# Antibody substitutions at a helical face of OmpA

An arginine projecting from a helix marks this site on the cell envelope biogenesis protein OmpA from Enterobacterales, where it meets both chains of a designed antibody Fv. All structures and outcomes here are computed, so statements about binding describe predicted interface quality and are untested by experiment.

Target sequence: MARFSREQIEAQIRDQLVRDGFSADVARSAAMRGAEHYTSRPNASIASSLAIAKTYAKPLKRVRDKPDRPHVPGRRKGAYR

Starting Fv: VH: QVQLQESGPGLVKPSETLSLTCTVSGFINSSSELHWVRQAPGKGLEWLGVIYISGVTNYNTPFTSRLTISVDTSKNQFSLKLSSVTAADTAVYYCARFLYFNSAHWGQGTLVTVSS VL: EIVLTQSPDFQSVTPKEKVTITCRASQSVLDFLHWYQQKPDQSPKLLIKHAKVLLSGIPSRFSGSGSGTDFTLTINSLEAEDAATYYCQQSFRAPFTFGQGTKLEIK

Here is the predicted structure of the unmutated complex.
């Protein structure tokens, strides 16, 4: 199986996380973690790399992109209630 | 190259709100993870929380009811408010910017003392 | 929450000797473990990212190893300026916890 480049994997994971509802900056940060896993481990798959990115991102998922701009104080995201 | 500097009052009375601002020399971009960390005198580092420029935050569990982190990208600043402080909140407070841990920049730290 | 436990808490060592500091995570953090040096009255300084990648400007006597739950910071030939407190931190899952620290003193 051909290996993807770091940039390709990062972009694929980032785009999937944005489709899943994460903000662009959280998705970028999570995708960099998935890409690090993928490139540092010859047996890493796209699926395992995405799972790692999701482990980082899930507590950071914004429920909805609403205009609440003045500030968004302290709620845990993605945590079970 | 990038420098961070904490600012705010060094003395806060119990039950009041501790308020600090971190100024980043340079711009805050979408790759920035903006963190607050504190260290009580003689103790270890304690992670408080993170904010992204989108406004998404995550706070350490003991602080979820008292901590607010906010960001103002037009001023290259992010801030911390910790309400209802006690002597246990006396610490050196650090701001930090991580670019996915490829680089890490810390402020010099500011001591905040909670005392009557 | 992922707890990082460092060992030892304190170590007094002779210059030129090899020093080993460990960090054990309560659950796997894969390679997302970082090492910091903090000297008195200074901010923490990142030494090693992703378990084993030495940052630019950090002396080659420092090295890191490990993955998953067991990590090691090694100083191969201790210098006097290495007297400091060392912390591990994980960036795998929030809260992004630190170890309790290892204070290193020179004999």
């Amino acid at each position: 199986m051909a290996r993807f480049s770091r940039e390709q994997i990062e972009a694929q994971i980032r785009d999937q996380l944005v489709r899943d509802g994460f903000s662009a900056d959280v998705a970028r940060s999570a995708a960099m973690r998935g890409a690090e896993h993928y490139t540092s481990r010859p047996n890493a798959s796209i699926a395992s790399s995405l799972a790692i990115a999701k482990t980082y991102a899930k507590p950071l998922k914004r429920v909805r992109d609403k205009p609440d701009r003045p500030h968004v104080p302290g709620r845990r995201k993605g945590a079970y209630r | 190259q990038v420098q961070l500097q904490e600012s705010g009052p060094g003395l806060v009375k119990p039950s009041e709100t501790l308020s600090l601002t971190c100024t980043v020399s340079g711009f805050i971009n979408s790759s920035s993870e903006l963190h607050w960390v504190r260290q009580a005198p003689g103790k270890g580092l304690e992670w408080l929380g993170v904010i992204y420029i989108s406004g998404v935050t995550n706070y350490n569990t003991p602080f979820t009811s008292r901590l607010t982190i906010s960001v103002d990208t037009s001023k290259n600043q992010f801030s911390l408010k910790l309400s209802s402080v006690t002597a246990a909140d006396t610490a050196v407070y650090y701001c930090a910017r991580f670019l996915y841990f490829n680089s890490a920049h810390w402020g010099q730290g500011t001591l905040v003392t909670v005392s009557s | 929450e992922i707890v990082l436990t460092q060992s030892p808490d304190f170590q007094s060592v002779t210059p030129k000797e090899k020093v080993t500091i460990t960090c054990r995570a309560s659950q796997s953090v894969l390679d997302f473990l970082h090492w910091y040096q903090q000297k008195p009255d200074q901010s923490p300084k990142l030494l090693i990212k992703h378990a084993k990648v030495l940052l630019s400007g950090i002396p080659s006597r420092f090295s890191g190893s490990g993955s998953g739950t067991d990590f090691t910071l090694t100083i191969n030939s201790l210098e006097a300026e290495d007297a400091a407190t060392y912390y591990c931190q994980q960036s795998f899952r929030a809260p992004f916890t630190f170890g309790q620290g290892t204070k290193l003193e020179i004999k």

Numbering is sequential along each chain and follows no antibody scheme. The arginine, target R33, initially forms a salt bridge with heavy-chain E33 and lies against light-chain F32. Each round compares one substitution with the working design, which begins as the starting Fv and changes only where stated.

## Heavy-chain loops

In round 1, heavy-chain G55→Y ranks far worse. The backbone of this CDR-H2 glycine hydrogen-bonds to target R62, whereas the tyrosine variant cannot be placed reliably on the target. The loop may accommodate a bulky ring poorly.

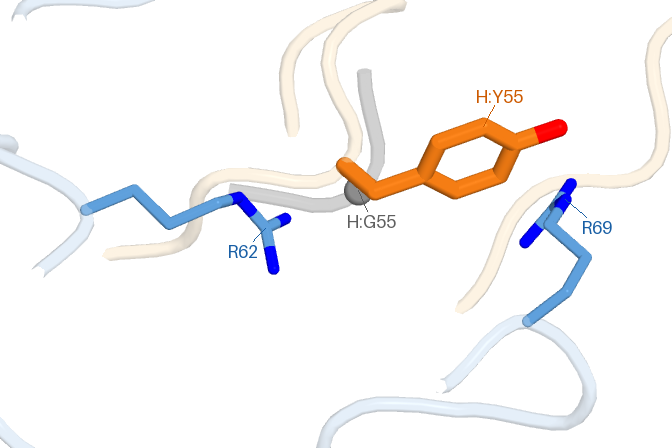
Heavy-chain G55→Y is overlaid on the earlier pose near target R62 and R69, with the old residue gray, the new one orange and the target blue. Each close-up shows one of several predicted models, with close polar atoms joined by dashes; some don't hold up in repeat predictions, and the text doesn't count them.

Round 2, heavy-chain Y100→Q, leaves computed binding about level. The CDR-H3 tyrosine lies against target M32, R33 and E36 and hydrogen-bonds to the M32 backbone, while glutamine only grazes target S29 and M32. The ring's contacts apparently contribute less than their extent suggests.

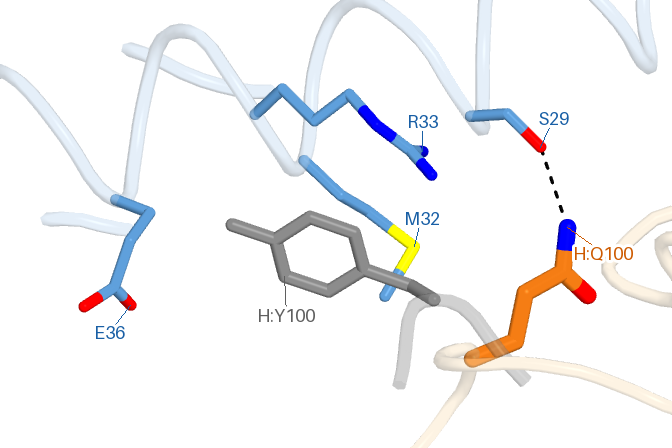
Heavy-chain Y100→Q is shown with target S29, M32, R33 and E36.

Heavy-chain S31→Y ranks about the same in round 3. In CDR-H1, tyrosine turns marginal contact with target R28 and M32 into packing, but the bond from heavy-chain G55 to target R62 disappears. These changes may cancel, or both may matter little.

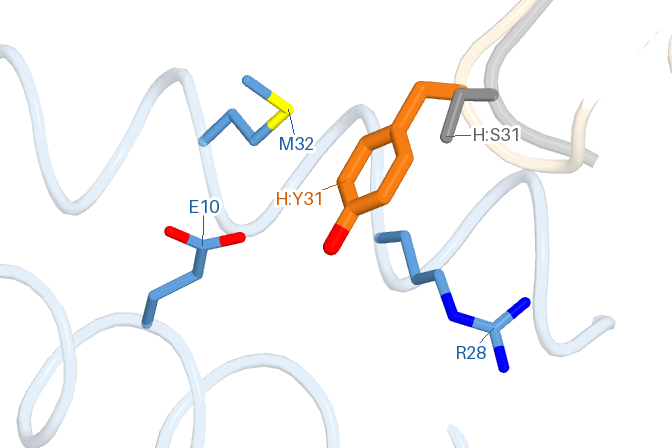
Heavy-chain S31→Y appears beside target E10, R28 and M32.

In round 4, heavy-chain S54→N brings a large predicted loss. This CDR-H2 serine hydrogen-bonds to target S23 and D25, and its backbone also bonds to D25. Asparagine is polar too, yet yields no dependable pose, suggesting that the network needs the short reach of a serine hydroxyl.

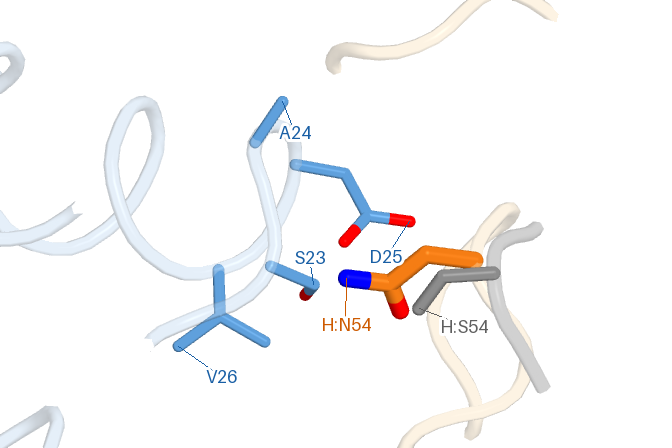
Heavy-chain S54→N is overlaid on the earlier pose near target S23 and D25.

Computed binding also drops sharply with heavy-chain S54→H in round 5. The modelled complex becomes uncertain, plausibly because an imidazole ring cannot fit where serine links target S23 and D25.

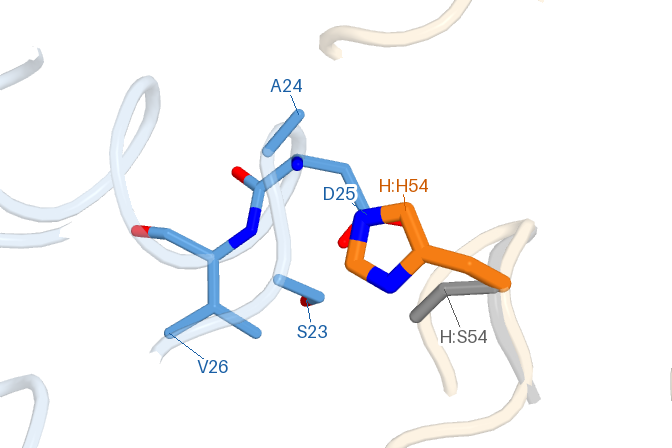
Heavy-chain S54→H is superimposed on the earlier pose beside target S23 and D25.

## Aromatic contacts and the CDR-H2 tip

Round 6, light-chain F96→Y, is predicted to weaken binding greatly. The CDR-L3 phenylalanine rests against target Y56, and adding just a hydroxyl leaves no trustworthy pose. That oxygen may lack room or a hydrogen-bonding partner.

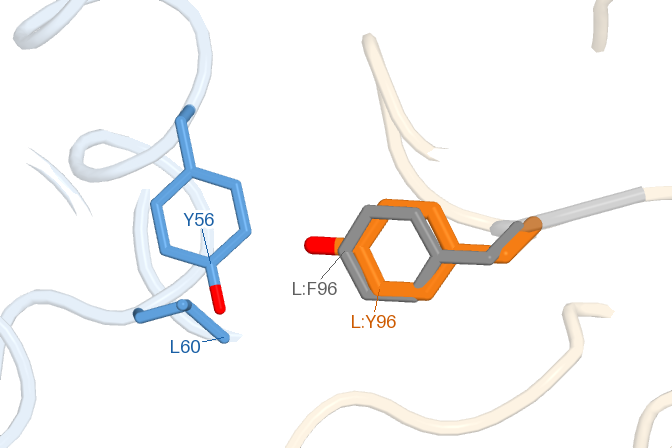
Light-chain F96→Y is overlaid on the earlier pose with target Y56 and L60.

Light-chain F92→S makes little difference to the ranking in round 7. Phenylalanine covers target I52 and T55, whereas serine only brushes target T55 and Y56. This CDR-L3 ring therefore seems dispensable.

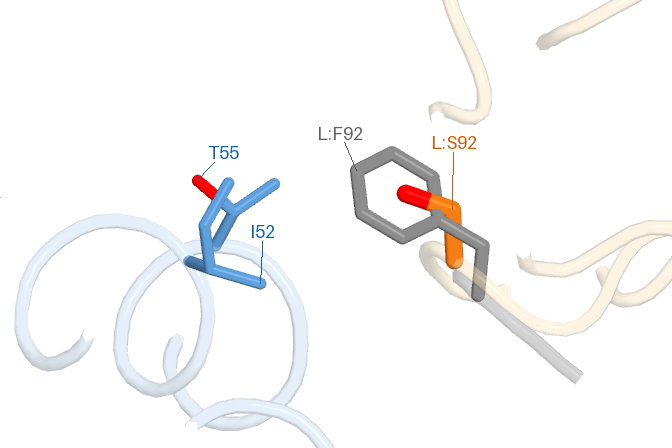
Light-chain F92→S is shown with target I52 and T55.

In round 8, heavy-chain S54→I ranks far worse. Isoleucine replaces the hydroxyl that bonds to target S23 and D25 with a branched hydrocarbon, and no reliable pose emerges. Together with the asparagine and histidine variants, this points to a need for a small hydrogen-bonding side chain.

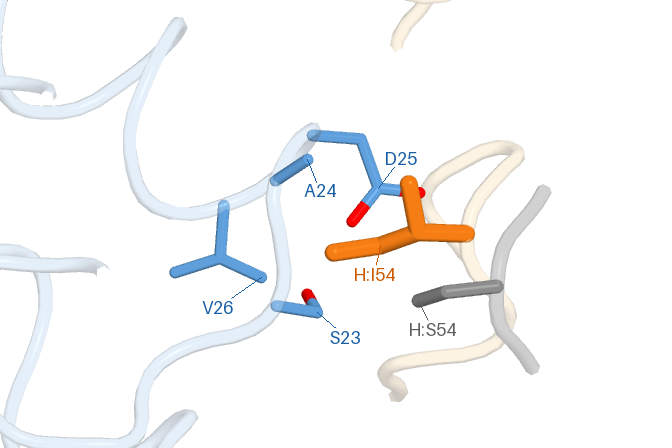
Heavy-chain S54→I is laid onto the earlier pose near target S23 and D25.

Light-chain F32→L produces a large predicted loss in round 9. The CDR-L1 ring contacts target R33, E36 and I52, but the leucine variant's placement is uncertain. Hydrophobicity alone seems insufficient, perhaps because a broad, flat ring is needed to span these side chains.

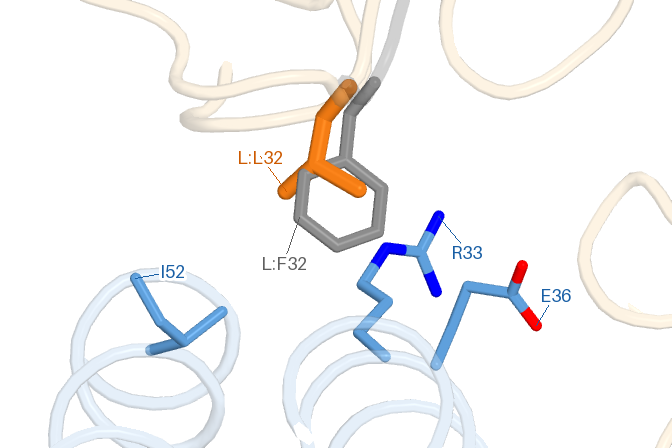
Light-chain F32→L appears among target R33, E36 and I52.

With heavy-chain Y52→R in round 10, computed binding goes down steeply. The CDR-H2 tyrosine sits against target D25, V26 and L60 and hydrogen-bonds to target Y56. Arginine gives no credible pose despite the nearby aspartate, probably because a flexible, charged side chain suits the valine and leucine poorly.

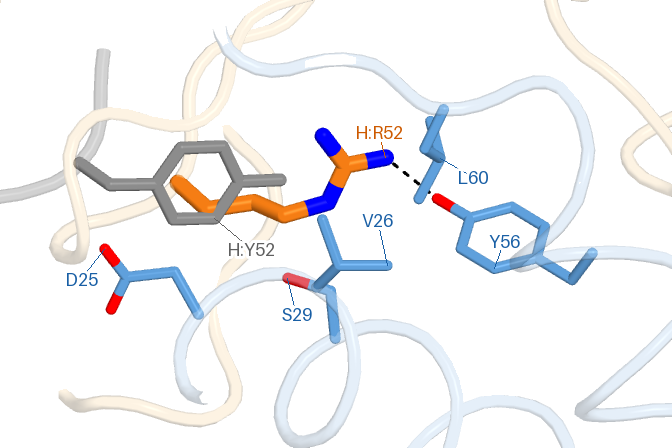
Heavy-chain Y52→R is shown with target D25, V26, Y56 and L60.

## The loop at target R41

In round 11, light-chain D31→S ranks far worse. The CDR-L1 aspartate forms a salt bridge with target R41, which neutral serine cannot reproduce. The variant has no well-defined pose, suggesting that polarity cannot replace charge here.

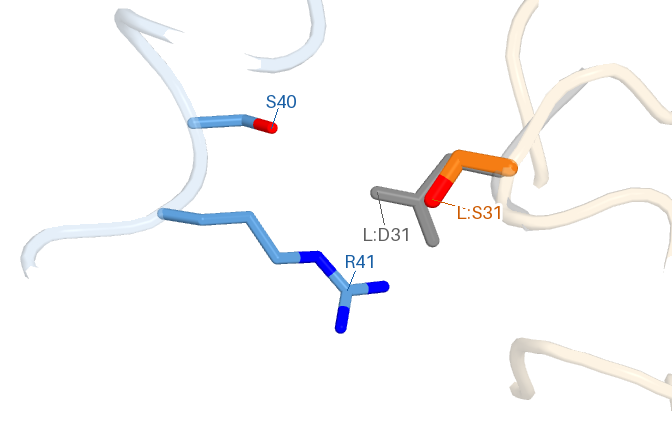
Light-chain D31→S is overlaid on the earlier pose near target S40 and R41.

Round 12, light-chain D31→L, is likewise predicted to weaken binding greatly. Leucine roughly preserves aspartate's branched shape but cannot pair with target R41, and the pose is again uncertain. Loss of the negative charge is the simplest explanation for both variants.

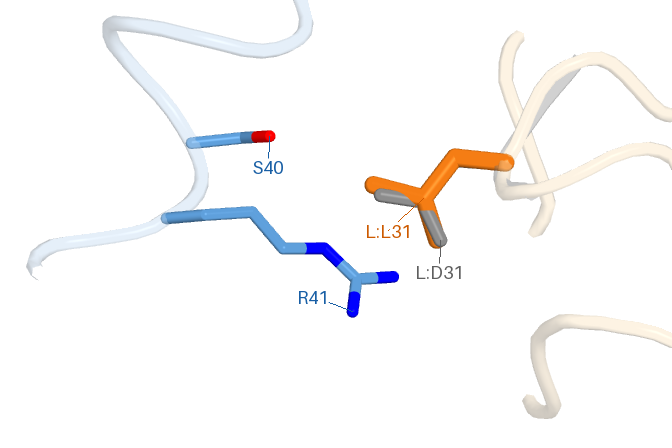
Light-chain D31→L is superimposed on the earlier pose beside target S40 and R41.

## The surface around target I52 and Y56

Heavy-chain Y52→F gives a large predicted gain in round 13 and enters the working design. Phenylalanine keeps the packing against target D25, V26 and L60 but gives up the hydrogen bond to target Y56. The pose shifts: heavy-chain F101 replaces heavy-chain Y100 against target R33, and heavy-chain G55 loses its bond to target R62.

Read alongside the arginine variant, this suggests a preference for a nonpolar ring. Burying a hydroxyl can cost more than its hydrogen bond returns, although the contacts cannot separate that effect from the shift in pose.

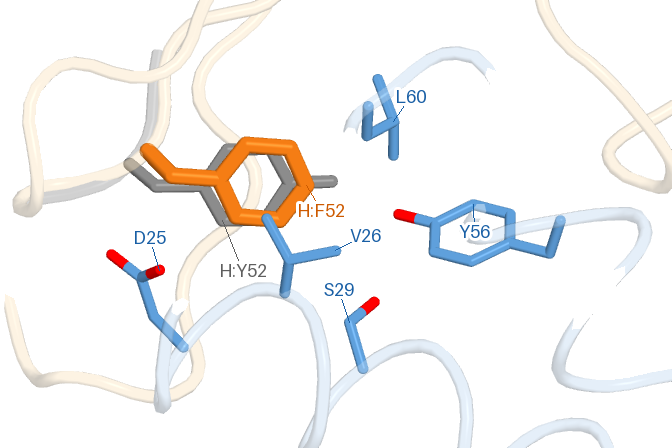
Heavy-chain Y52→F appears with target D25, V26, Y56 and L60.

In round 14, light-chain F92→L ranks better and is carried forward. In the shifted pose, phenylalanine packs only against target T55, and leucine does the same, while heavy-chain F101 loses its packing with target R33. These contacts do not explain the gain, though they agree with round 7 that the ring is unnecessary.

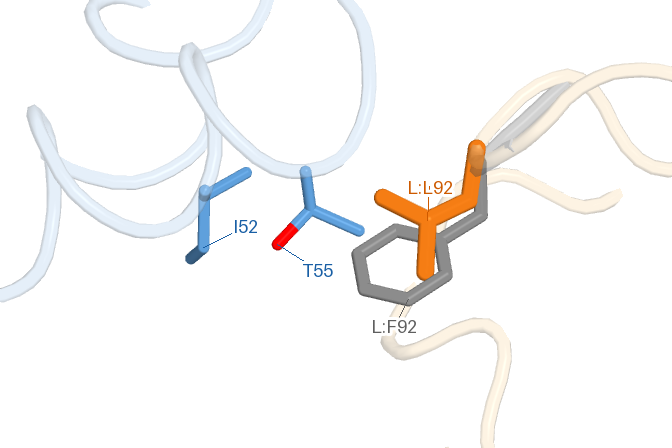
Light-chain F92→L is shown beside target I52 and T55.

Computed binding goes up with light-chain L30→D in round 15, and the substitution joins the working design. The CDR-L1 leucine rests on target I52. Aspartate keeps that contact, adds packing and a hydrogen bond with target H37, and forms a salt bridge with target R41. A second acid beside light-chain D31 plausibly complements this basic patch.

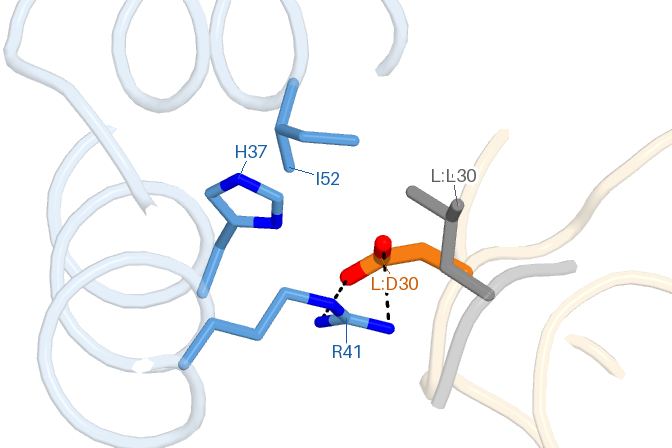
Light-chain L30→D appears with target H37, R41 and I52.

## Target arginines R62, R28 and R33

Round 16, heavy-chain G55→Q, ranks about level with the working design and is not retained. Glycine now only skims target R62, and glutamine finds no stable partner. Elsewhere, heavy-chain Y100 gains a hydrogen bond to target R28 and packing with R28 and S29. Glycine is thus not essential in this background, and a flexible side chain may be easier to accommodate than the ring of round 1.

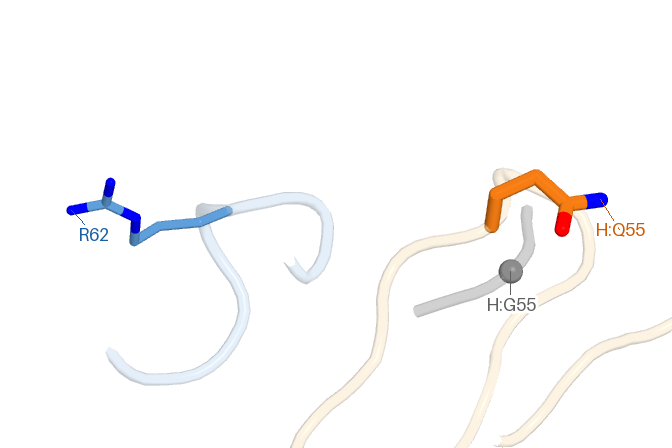
Heavy-chain G55→Q is shown near target R62.

Heavy-chain S31→D leaves predicted binding essentially unchanged in round 17, so serine stays. Aspartate converts a glancing contact with target R28 into packing and a salt bridge. As with tyrosine here, added contact brings no benefit, possibly because it only repays the cost of displacing water.

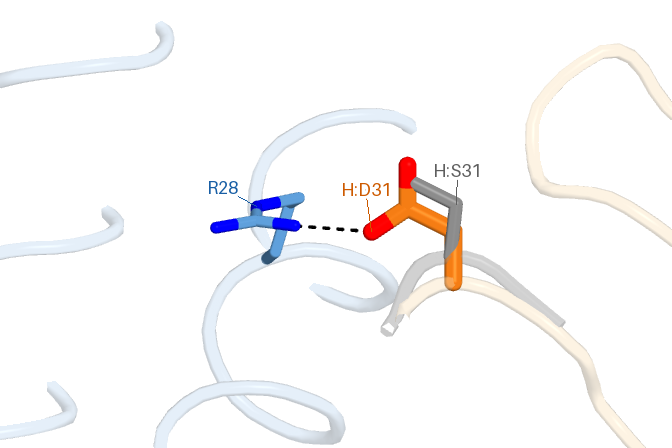
Heavy-chain S31→D appears beside target R28.

In round 18, light-chain S91→D ranks about the same and is not adopted. The CDR-L3 backbone keeps its hydrogen bond to target R33, and aspartate adds a salt bridge. That arginine already pairs with heavy-chain E33, which may leave little to gain.

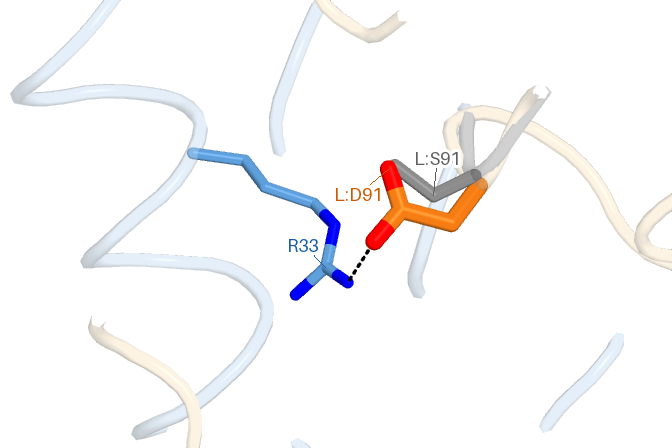
Light-chain S91→D is shown with target R33.

## The whole interface

The best design overall combines heavy-chain Y52→F with light-chain F92→L and L30→D. It ranks far better than the starting Fv, and its interface is predicted with confidence.

Final Fv: VH: QVQLQESGPGLVKPSETLSLTCTVSGFINSSSELHWVRQAPGKGLEWLGVIFISGVTNYNTPFTSRLTISVDTSKNQFSLKLSSVTAADTAVYYCARFLYFNSAHWGQGTLVTVSS VL: EIVLTQSPDFQSVTPKEKVTITCRASQSVDDFLHWYQQKPDQSPKLLIKHAKVLLSGIPSRFSGSGSGTDFTLTINSLEAEDAATYYCQQSLRAPFTFGQGTKLEIK

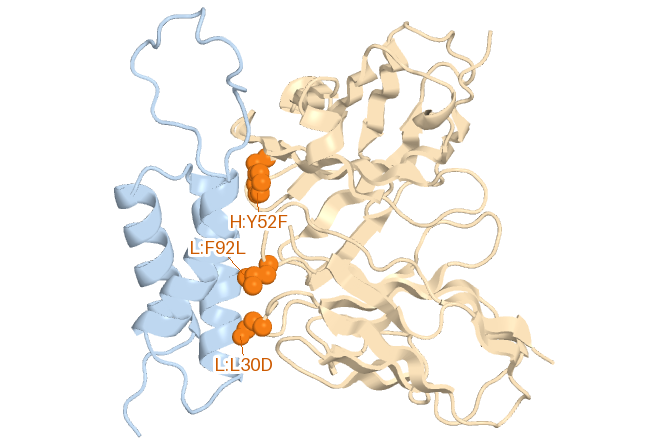
The final complex shows the target in pale blue, the Fv in pale orange and the side chains that differ from the start as orange spheres.

On the heavy chain, the predictions favor a nonpolar ring at position 52 against target V26 and L60, and a small serine at 54 bonding to target S23 and D25. On the light chain, they favor phenylalanine at 32 against target R33, E36 and I52, phenylalanine at 96 against target Y56, leucine at 92 beside target T55, and aspartates at 30 and 31 facing target R41. Heavy-chain E33 links target S29, R33 and Y56 in the model, but no round tests it.

The predictions argue against enlarging heavy-chain S54, placing arginine at heavy-chain 52 or tyrosine at heavy-chain 55, neutralizing light-chain D31, removing the ring of light-chain F32, and adding a hydroxyl to light-chain F96. Added negative charge is favored selectively: it brings a predicted gain beside target H37 and R41, while the new salt bridges to target R28 and R33 bring none.